# A nanobody against a Pelagibacterium DUF4180 protein

The nanobody covers a patch of helices and loops on a DUF4180 domain-containing protein from Pelagibacterium, where hydrophobic side chains lie beside charged ones. Structures and changes in binding alike are computed, with nothing measured in the laboratory.

Target sequence: MRHVSIGGQVIVVVDDNGLQLNDEQGALDLLGEIYGSEAEWVAIPVSRLAPDFFELRNRKAGGFFQKLTNYRMKALIVGDISEHLANSKALQDFVRECNRGGSFRFLNCLSELAGSATSP

Starting nanobody: QVQLVESGGGSVQAGGSLRLSCAASGKTSFLNVFGWFRQAPGKEREGVAALDYLGNPLYYADSVKGRFTVSLDNAKNTVYLQMNSLKPEDTALYYCAAGRFPSDEYGRVEKYKYWGQGTQVTVSA

Predicted starting complex, target first:
């Protein structure tokens, strides 16, 4: 894992490669992977999420984010999900609510964080 | 910065009770798991009990089950260990520890990042 600093916030960035993160157990696996970090935000590449993560009816995403909420962990989901969004109005609504709520945010890339300080 | 300060240690005869306290200060919003550990002379530090920040017990060592109870006062950011029916083998330096994330093994020292300085408990026969 690596750390970056953006707008005075320290973000822990998990690797693109690793166990596919899924539902509640995926959240526990993620928290174990970043053990020892003091960052308030974890950046999770979409490539680390299970292929069906965004099919909201299977409750995988809900279980994943609920577990992160239980441990007061905030998350950035980083990567292109436009195909998932095009196929699901429920996902569009979910992403909008997440981005409004302040604990989970969807970005195409970390550079979208305006006013960020770059890490050396 | 997170600081943990234990208190409540002392000397007691076998069969007696003590209540240990662990006051947490600083950036406590990061503390999701609290643990009690103990170390007797010549022995390795061992897990005693643990709970989460919501007050749910997560772990008790077999040697203390039914005698020790861990609890949390959120208003004071203080974790307690109620120790009843104390035995001479409970004599040790007792440490409070805190971690941010869940673990499969809440009784293992390497799962906790923040530590107090310890409080001595002595149980005489």
């Amino acid at each position: 894992m690596r750390h970056v600093s953006i707008g005075g916030q320290v973000i822990v960035v998990v690797d693109d490669n690793g166990l596919q993160l899924n539902d509640e157990q995926g959240a526990l696996d993620l928290l174990g992977e970043i053990y020892g970090s003091e960052a308030e935000w974890v950046a999770i590449p979409v490539s680390r999420l299970a292929p069906d993560f965004f099919e909201l009816r299977n409750r995988k995403a809900g279980g994943f984010f609920q577990k992160l909420t239980n441990y007061r962990m905030k998350a950035l989901i980083v990567g292109d999900i436009s195909e998932h969004l095009a196929n699901s109005k429920a996902l569009q609504d979910f992403v909008r609510e997440c981005n409004r709520g302040g604990s989970f945010r969807f970005l195409n890339c970390l550079s979208e964080l305006a006013g960020s300080a770059t890490s050396p | 910065q997170v600081q943990l300060v234990e208190s409540g240690g002392g000397s007691v005869q076998a069969g007696g009770s003590l209540r240990l306290s662990c006051a947490a200060s600083g950036k406590t919003s990061f503390l999701n798991v609290f643990g009690w550990f103990r170390q007797a002379p010549g022995k390795e530090r061992e897990g005693v009990a643990a709970l989460d920040y919501l007050g749910n017990p997560l772990y008790y060592a077999d040697s203390v089950k039914g005698r020790f109870t861990v609890s949390l006062d959120n208003a004071k950011n203080t974790v307690y260990l109620q120790m009843n029916s104390l035995k001479p083998e409970d004599t040790a330096l007792y440490y409070c520890a805190a971690g941010r994330f869940p673990s499969d093994e809440y009784g293992r020292v390497e799962k906790y990042k923040y530590w107090g300085q310890g409080t001595q408990v002595t149980v005489s026969a």

Numbering is sequential along each chain and follows no antibody scheme. At the start, the binder's CDR1 loop meets target Glu38, Glu40, Tyr71 and Arg72, and CDR2 reaches target Asn70 and Arg72. CDR3 covers the target loop from Tyr35 to Ala39 and a hydrophobic surface that includes Leu28, Leu31 and Ile34. Each variant is made from, and compared with, the best design so far.

## Around the target's acidic loop

F30L + K111E is a better predicted binder, and both mutations are kept. In CDR1, Phe30 lies against target Glu38 and Glu40, whereas the smaller leucine touches only Glu38. In CDR3, Glu111 gives up the backbone hydrogen bond that Lys111 makes to target Tyr35. Binder Phe101 gains contact with target Tyr71, and binder Pro102 trades its packing against target Leu31 and Tyr71 for a backbone hydrogen bond to Tyr71. Neither mutation can be credited alone.

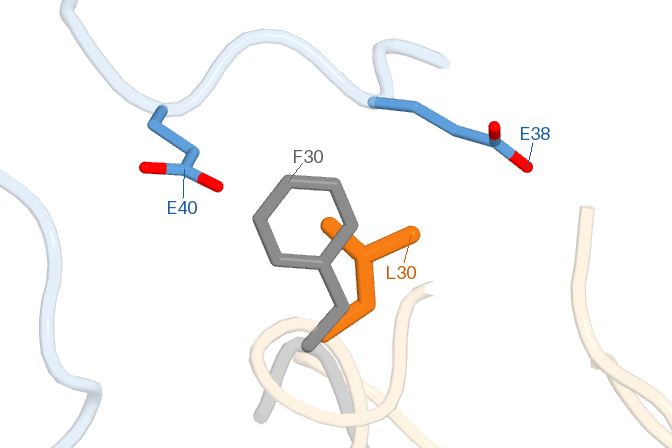
F30L beside target Glu38 and Glu40, with the old side chain gray, the new one orange and target residues blue. Dashes in these pictures mark polar contacts in a single prediction; some don't hold up in repeat predictions, and the text doesn't count them.

S29F, in CDR1, is predicted to bind more tightly and is carried forward. Serine hydrogen-bonds to target Glu40 and, through its backbone, to Arg72. Phenylalanine instead rests against Glu40, and binder Thr28 takes over the backbone bond. Binder Lys27 loses its contacts, while Phe101 shifts from target Tyr71 to Tyr35 and Gly36. The ring probably helps by covering the glutamate's nonpolar stem.

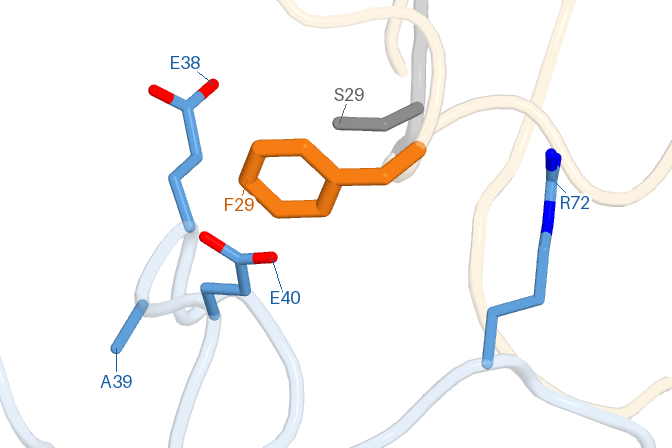
S29F with target Glu38, Ala39, Glu40 and Arg72.

The CDR3 mutation K113R is predicted to be neutral, so lysine stays. Either side chain forms a salt bridge with target Glu38 and a hydrogen bond to the backbone of target Gly36. Arginine adds packing against Glu38, apparently to little effect once the charges are paired.

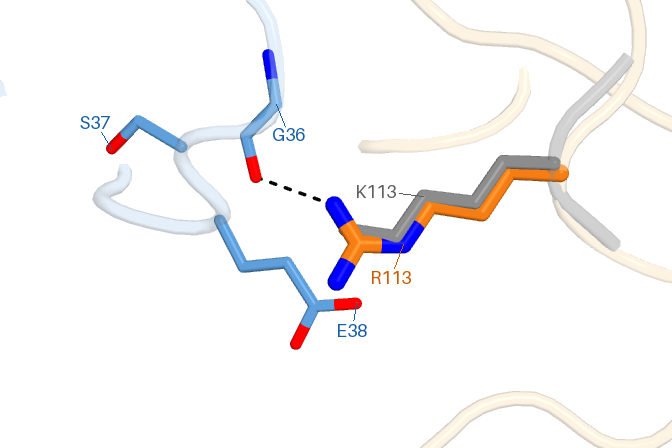
K113R with target Gly36, Ser37 and Glu38.

## Near target Arg72 and Glu38

T28V + Y53D is expected to be a much weaker binder and is dropped. It cannot be placed reliably on the target, so its contacts are unknown. Before the change, binder Tyr53 hydrogen-bonds to the backbone of target Asn70 and leans on Arg72, while Thr28 engages Arg72 through its backbone. Losing the CDR2 ring is a plausible cause, but the valine may contribute.

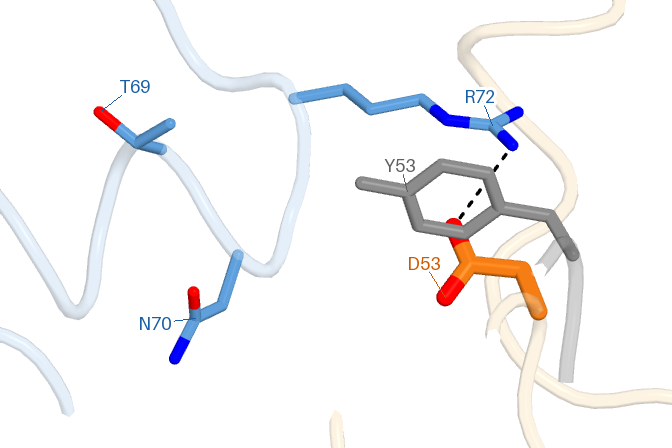
Y53D with target Thr69, Asn70 and Arg72.

T28M is expected to help, and it joins the best design so far. Methionine makes the same backbone hydrogen bond from CDR1 to target Arg72 as threonine does, so the contacts do not explain the gain.

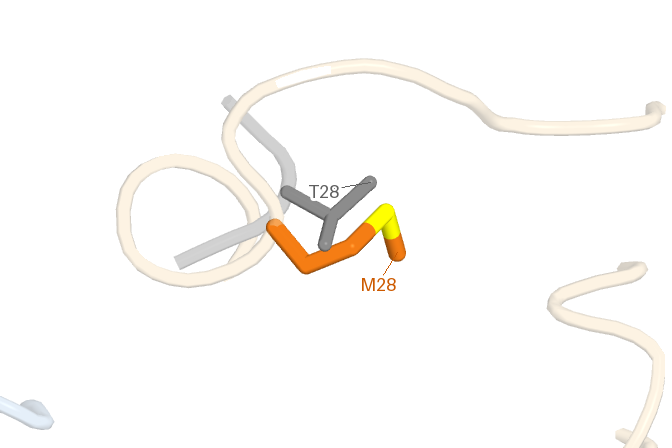
T28M, with no target residue close enough to be drawn.

Y114G, at the end of CDR3, is predicted to be strongly deleterious. Tyrosine both hydrogen-bonds to target Glu38 and lies against it, whereas the glycine variant has no dependable bound model. Glycine removes the side chain and frees the backbone, and either effect could unsettle the loop.

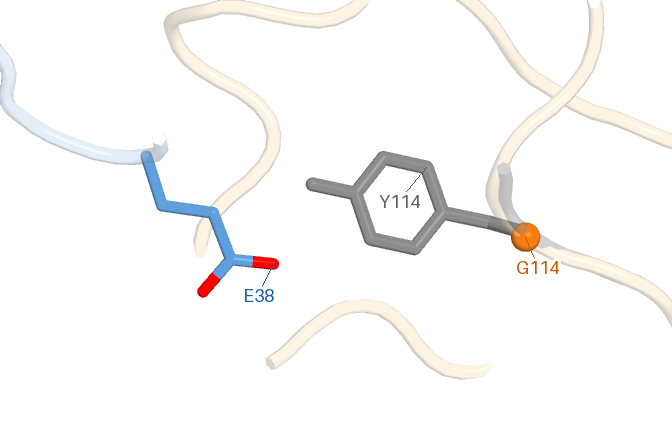
Y114G laid onto the earlier design's pose, beside target Glu38.

L31I, in the binder's CDR1, gives a poorer predicted binder. Its backbone hydrogen bond to target Arg72 survives, but binder Tyr53 loses its bond to target Asn70. Binder Phe101 moves from target Tyr35 and Gly36 to Tyr71 and Met73, and binder Gln1 gains a backbone bond to target Glu38. Isoleucine branches closer to the backbone, which may alter how the loops sit.

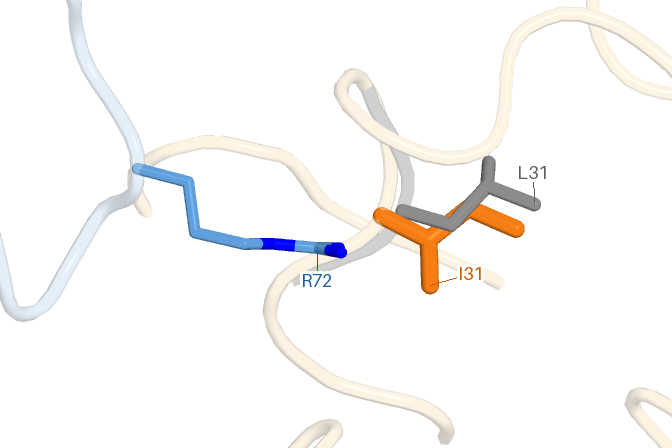
Binder mutation L31I with target Arg72.

## CDR3 beside target Tyr35

F101L is predicted to bind more weakly. The phenylalanine ring spans target Leu31, Ile34, Tyr35 and Gly36. Leucine keeps Leu31 and Tyr35 and picks up Tyr71, but misses Ile34 and Gly36, and neighbouring binder Pro102 loses its packing. Hydrophobicity alone seems insufficient without the ring's breadth.

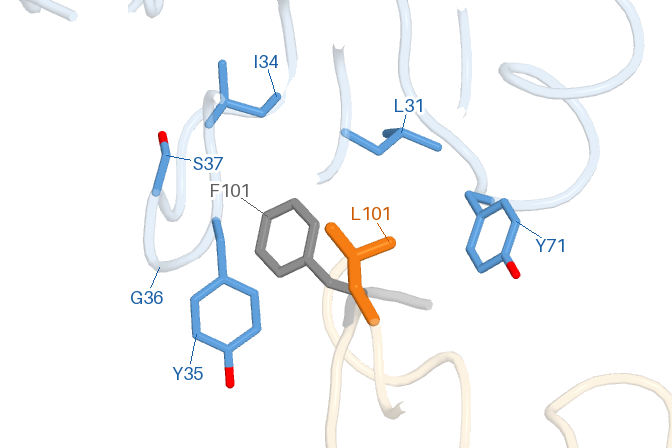
F101L with target Leu31, Ile34, Tyr35, Gly36 and Tyr71.

E111D is expected to make no real difference, and glutamate is retained. Binder Glu111 only grazes target Tyr35, and the shorter aspartate makes no consistent contact. The charge is preserved and there is little packing to lose.

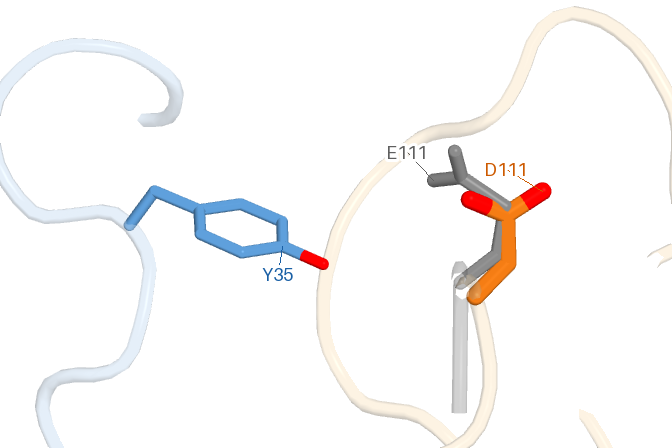
E111D with target Tyr35.

## CDR1 and CDR3 across the target's loops

F29W + N32D is a far poorer predicted binder, with no trustworthy placement on the target. In the best design so far, Phe29 covers target Glu40, while Asn32 sits against target Tyr71 and hydrogen-bonds to its backbone and to Arg72. Aspartate lacks asparagine's hydrogen-bond donor, and tryptophan may be too bulky. Either CDR1 mutation could be responsible.

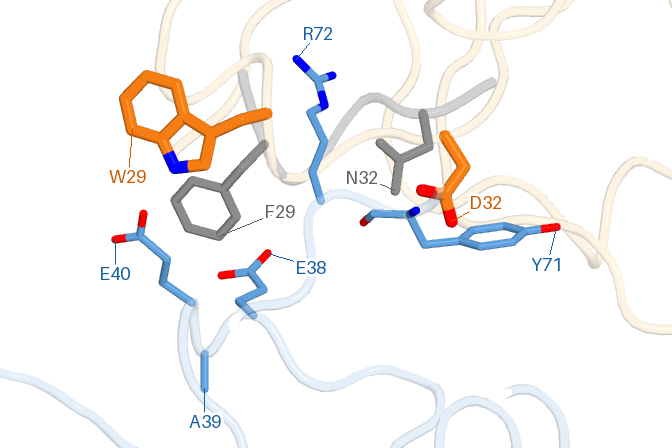
F29W + N32D laid onto the earlier design's pose, with target Glu38, Glu40, Tyr71 and Arg72.

R100G + E111S is expected to hurt greatly, and its bound position is uncertain. Binder Arg100 hydrogen-bonds to the backbone of target Ser37 and Ala39 and touches Met73, all beyond glycine's reach. That looks costlier than losing Glu111's faint contact with target Tyr35, although serine also removes a charge and the effects are not separated.

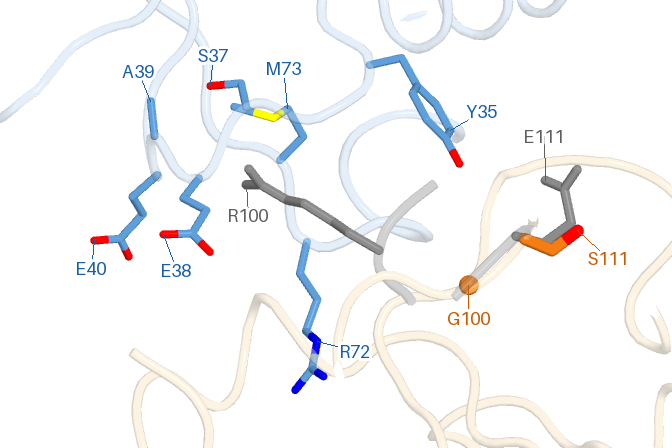
R100G + E111S laid onto the earlier design's pose, with target Tyr35, Ser37, Ala39 and Met73.

With L30F + E111A, the nanobody is predicted to bind much more weakly. Binder Leu30 rests on target Glu38 and Glu111 brushes Tyr35, but no reliable complex is available for their replacements. The starting design accommodates Phe30, so the ring is not forbidden in itself. It might fit badly beside the newer Phe29, or the lost charge might matter.

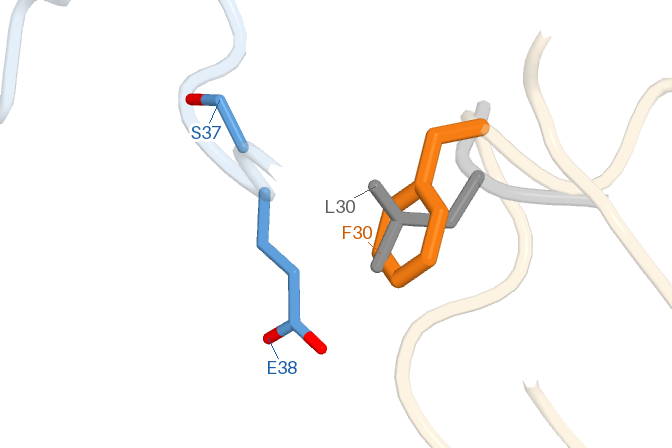
L30F with target Ser37 and Glu38.

F29A is predicted to be highly deleterious. Where the ring covers target Glu40, alanine scarcely reaches Glu40 or Arg72, and binder Tyr114 also stops packing against target Glu38. Together with the earlier comparison to serine, this suggests that position 29 needs a side chain large enough to bury surface.

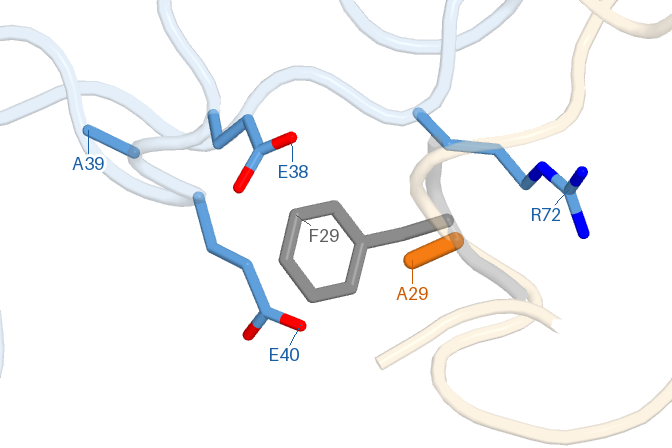
F29A with target Glu38, Ala39, Glu40 and Arg72.

Y114K is expected to be a weaker binder. Lysine replaces tyrosine's hydrogen bond and packing with a salt bridge to target Glu38, but binder Lys113 loses its own bridge to that residue. The charge pairing appears merely to change hands, at the cost of the ring.

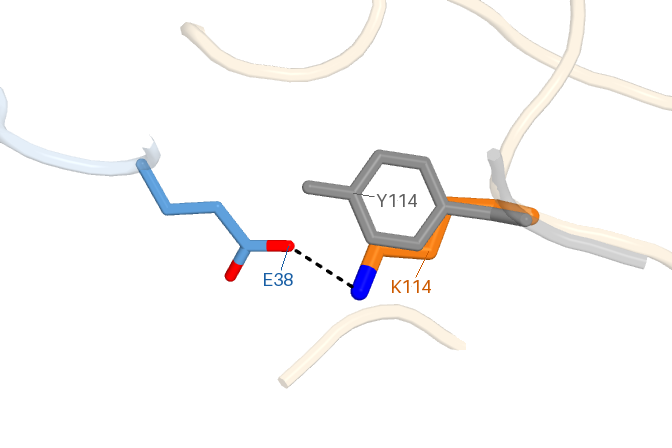
Y114K with target Glu38.

## The hydrophobic patch and its rim

F101P gives a much poorer predicted binder, which cannot be positioned with confidence. Proline is unlikely to match phenylalanine's reach over target Leu31, Ile34, Tyr35 and Gly36. It also puts consecutive prolines in CDR3, which may distort the loop.

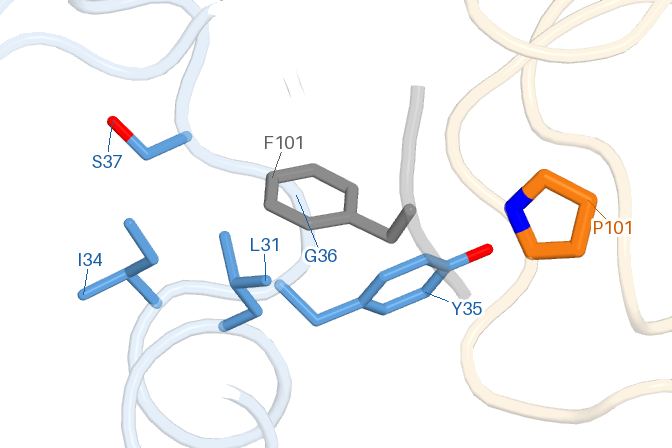
F101P with target Leu31, Ile34, Tyr35 and Gly36.

E111R is predicted to be deleterious. Arginine, like glutamate, only skims target Tyr35, though binder Phe101 loses contact with target Gly36. Since aspartate is tolerated here, a longer-range preference for negative charge is possible, but the direct contacts do not show why.

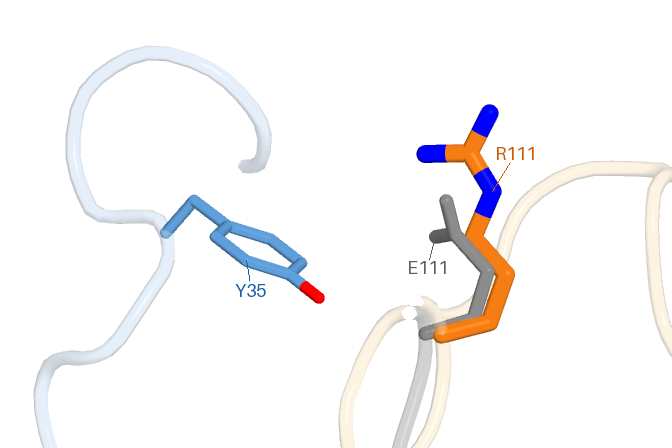
E111R with target Tyr35.

F101V is expected to be a far weaker binder. Valine holds on to target Leu31 and Tyr35 but falls short of Ile34 and Gly36. It is shorter than leucine and fares worse, consistent with a site that rewards reach and broad coverage.

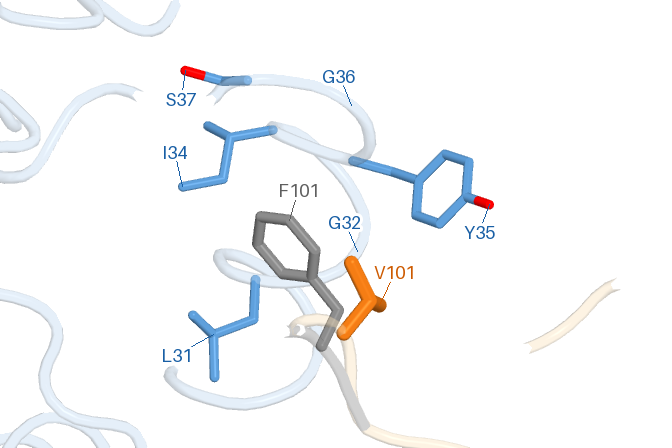
F101V with target Leu31, Ile34, Tyr35 and Gly36.

P102L, in CDR3, is expected to hurt. Proline nestles against target Leu28, Leu31 and Tyr71, whereas leucine makes only glancing contact with Tyr71. Binder Phe101 also slips from target Gly36 toward Tyr71. Proline's compact, rigid ring probably both fits the surface and positions its neighbour.

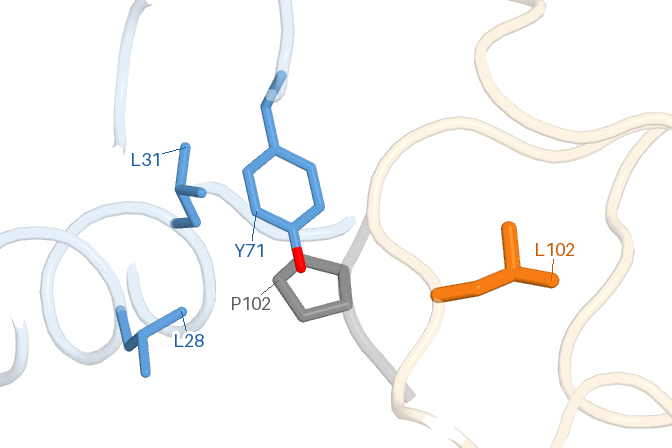
P102L with target Leu28, Leu31 and Tyr71.

## The whole interface

The best design overall carries T28M + S29F + F30L + K111E. It is predicted to bind much more tightly than the start, with moderate confidence in the modelled interface.

Final nanobody: QVQLVESGGGSVQAGGSLRLSCAASGKMFLLNVFGWFRQAPGKEREGVAALDYLGNPLYYADSVKGRFTVSLDNAKNTVYLQMNSLKPEDTALYYCAAGRFPSDEYGRVEEYKYWGQGTQVTVSA

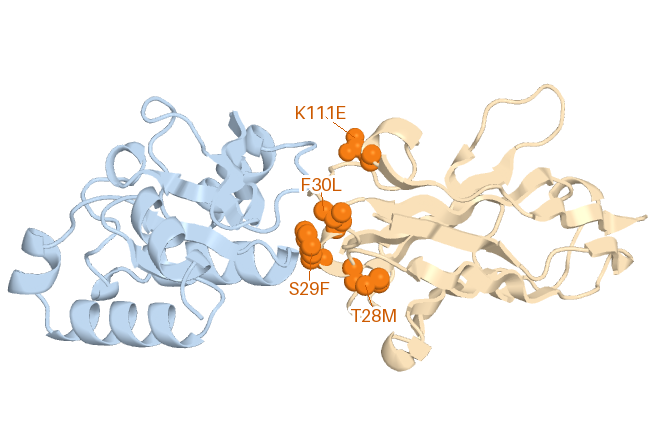
The final complex, with the target pale blue, the binder pale orange and side chains that differ from the start as orange spheres.

Over the target's hydrophobic patch, the predictions favor a broad aromatic ring at binder position 101 followed by proline at 102. Along the acidic loop they favor packing as well as charge pairing: binder Phe29 on target Glu40, and Tyr114 plus lysine or arginine at 113 on target Glu38. In CDR1, methionine is preferred to threonine at 28 and leucine to isoleucine at 31. An acidic residue suits binder position 111, while support for Leu30 comes only from paired mutations.

Binder Asn32, Tyr53 and Arg100 hydrogen-bond to the target's backbone and look worth preserving, although none is tested alone. The predictions argue against shrinking the binder's rings at 29, 101 or 114, replacing Pro102 with leucine, or adding positive charge at 111 or 114 simply because the target loop is acidic.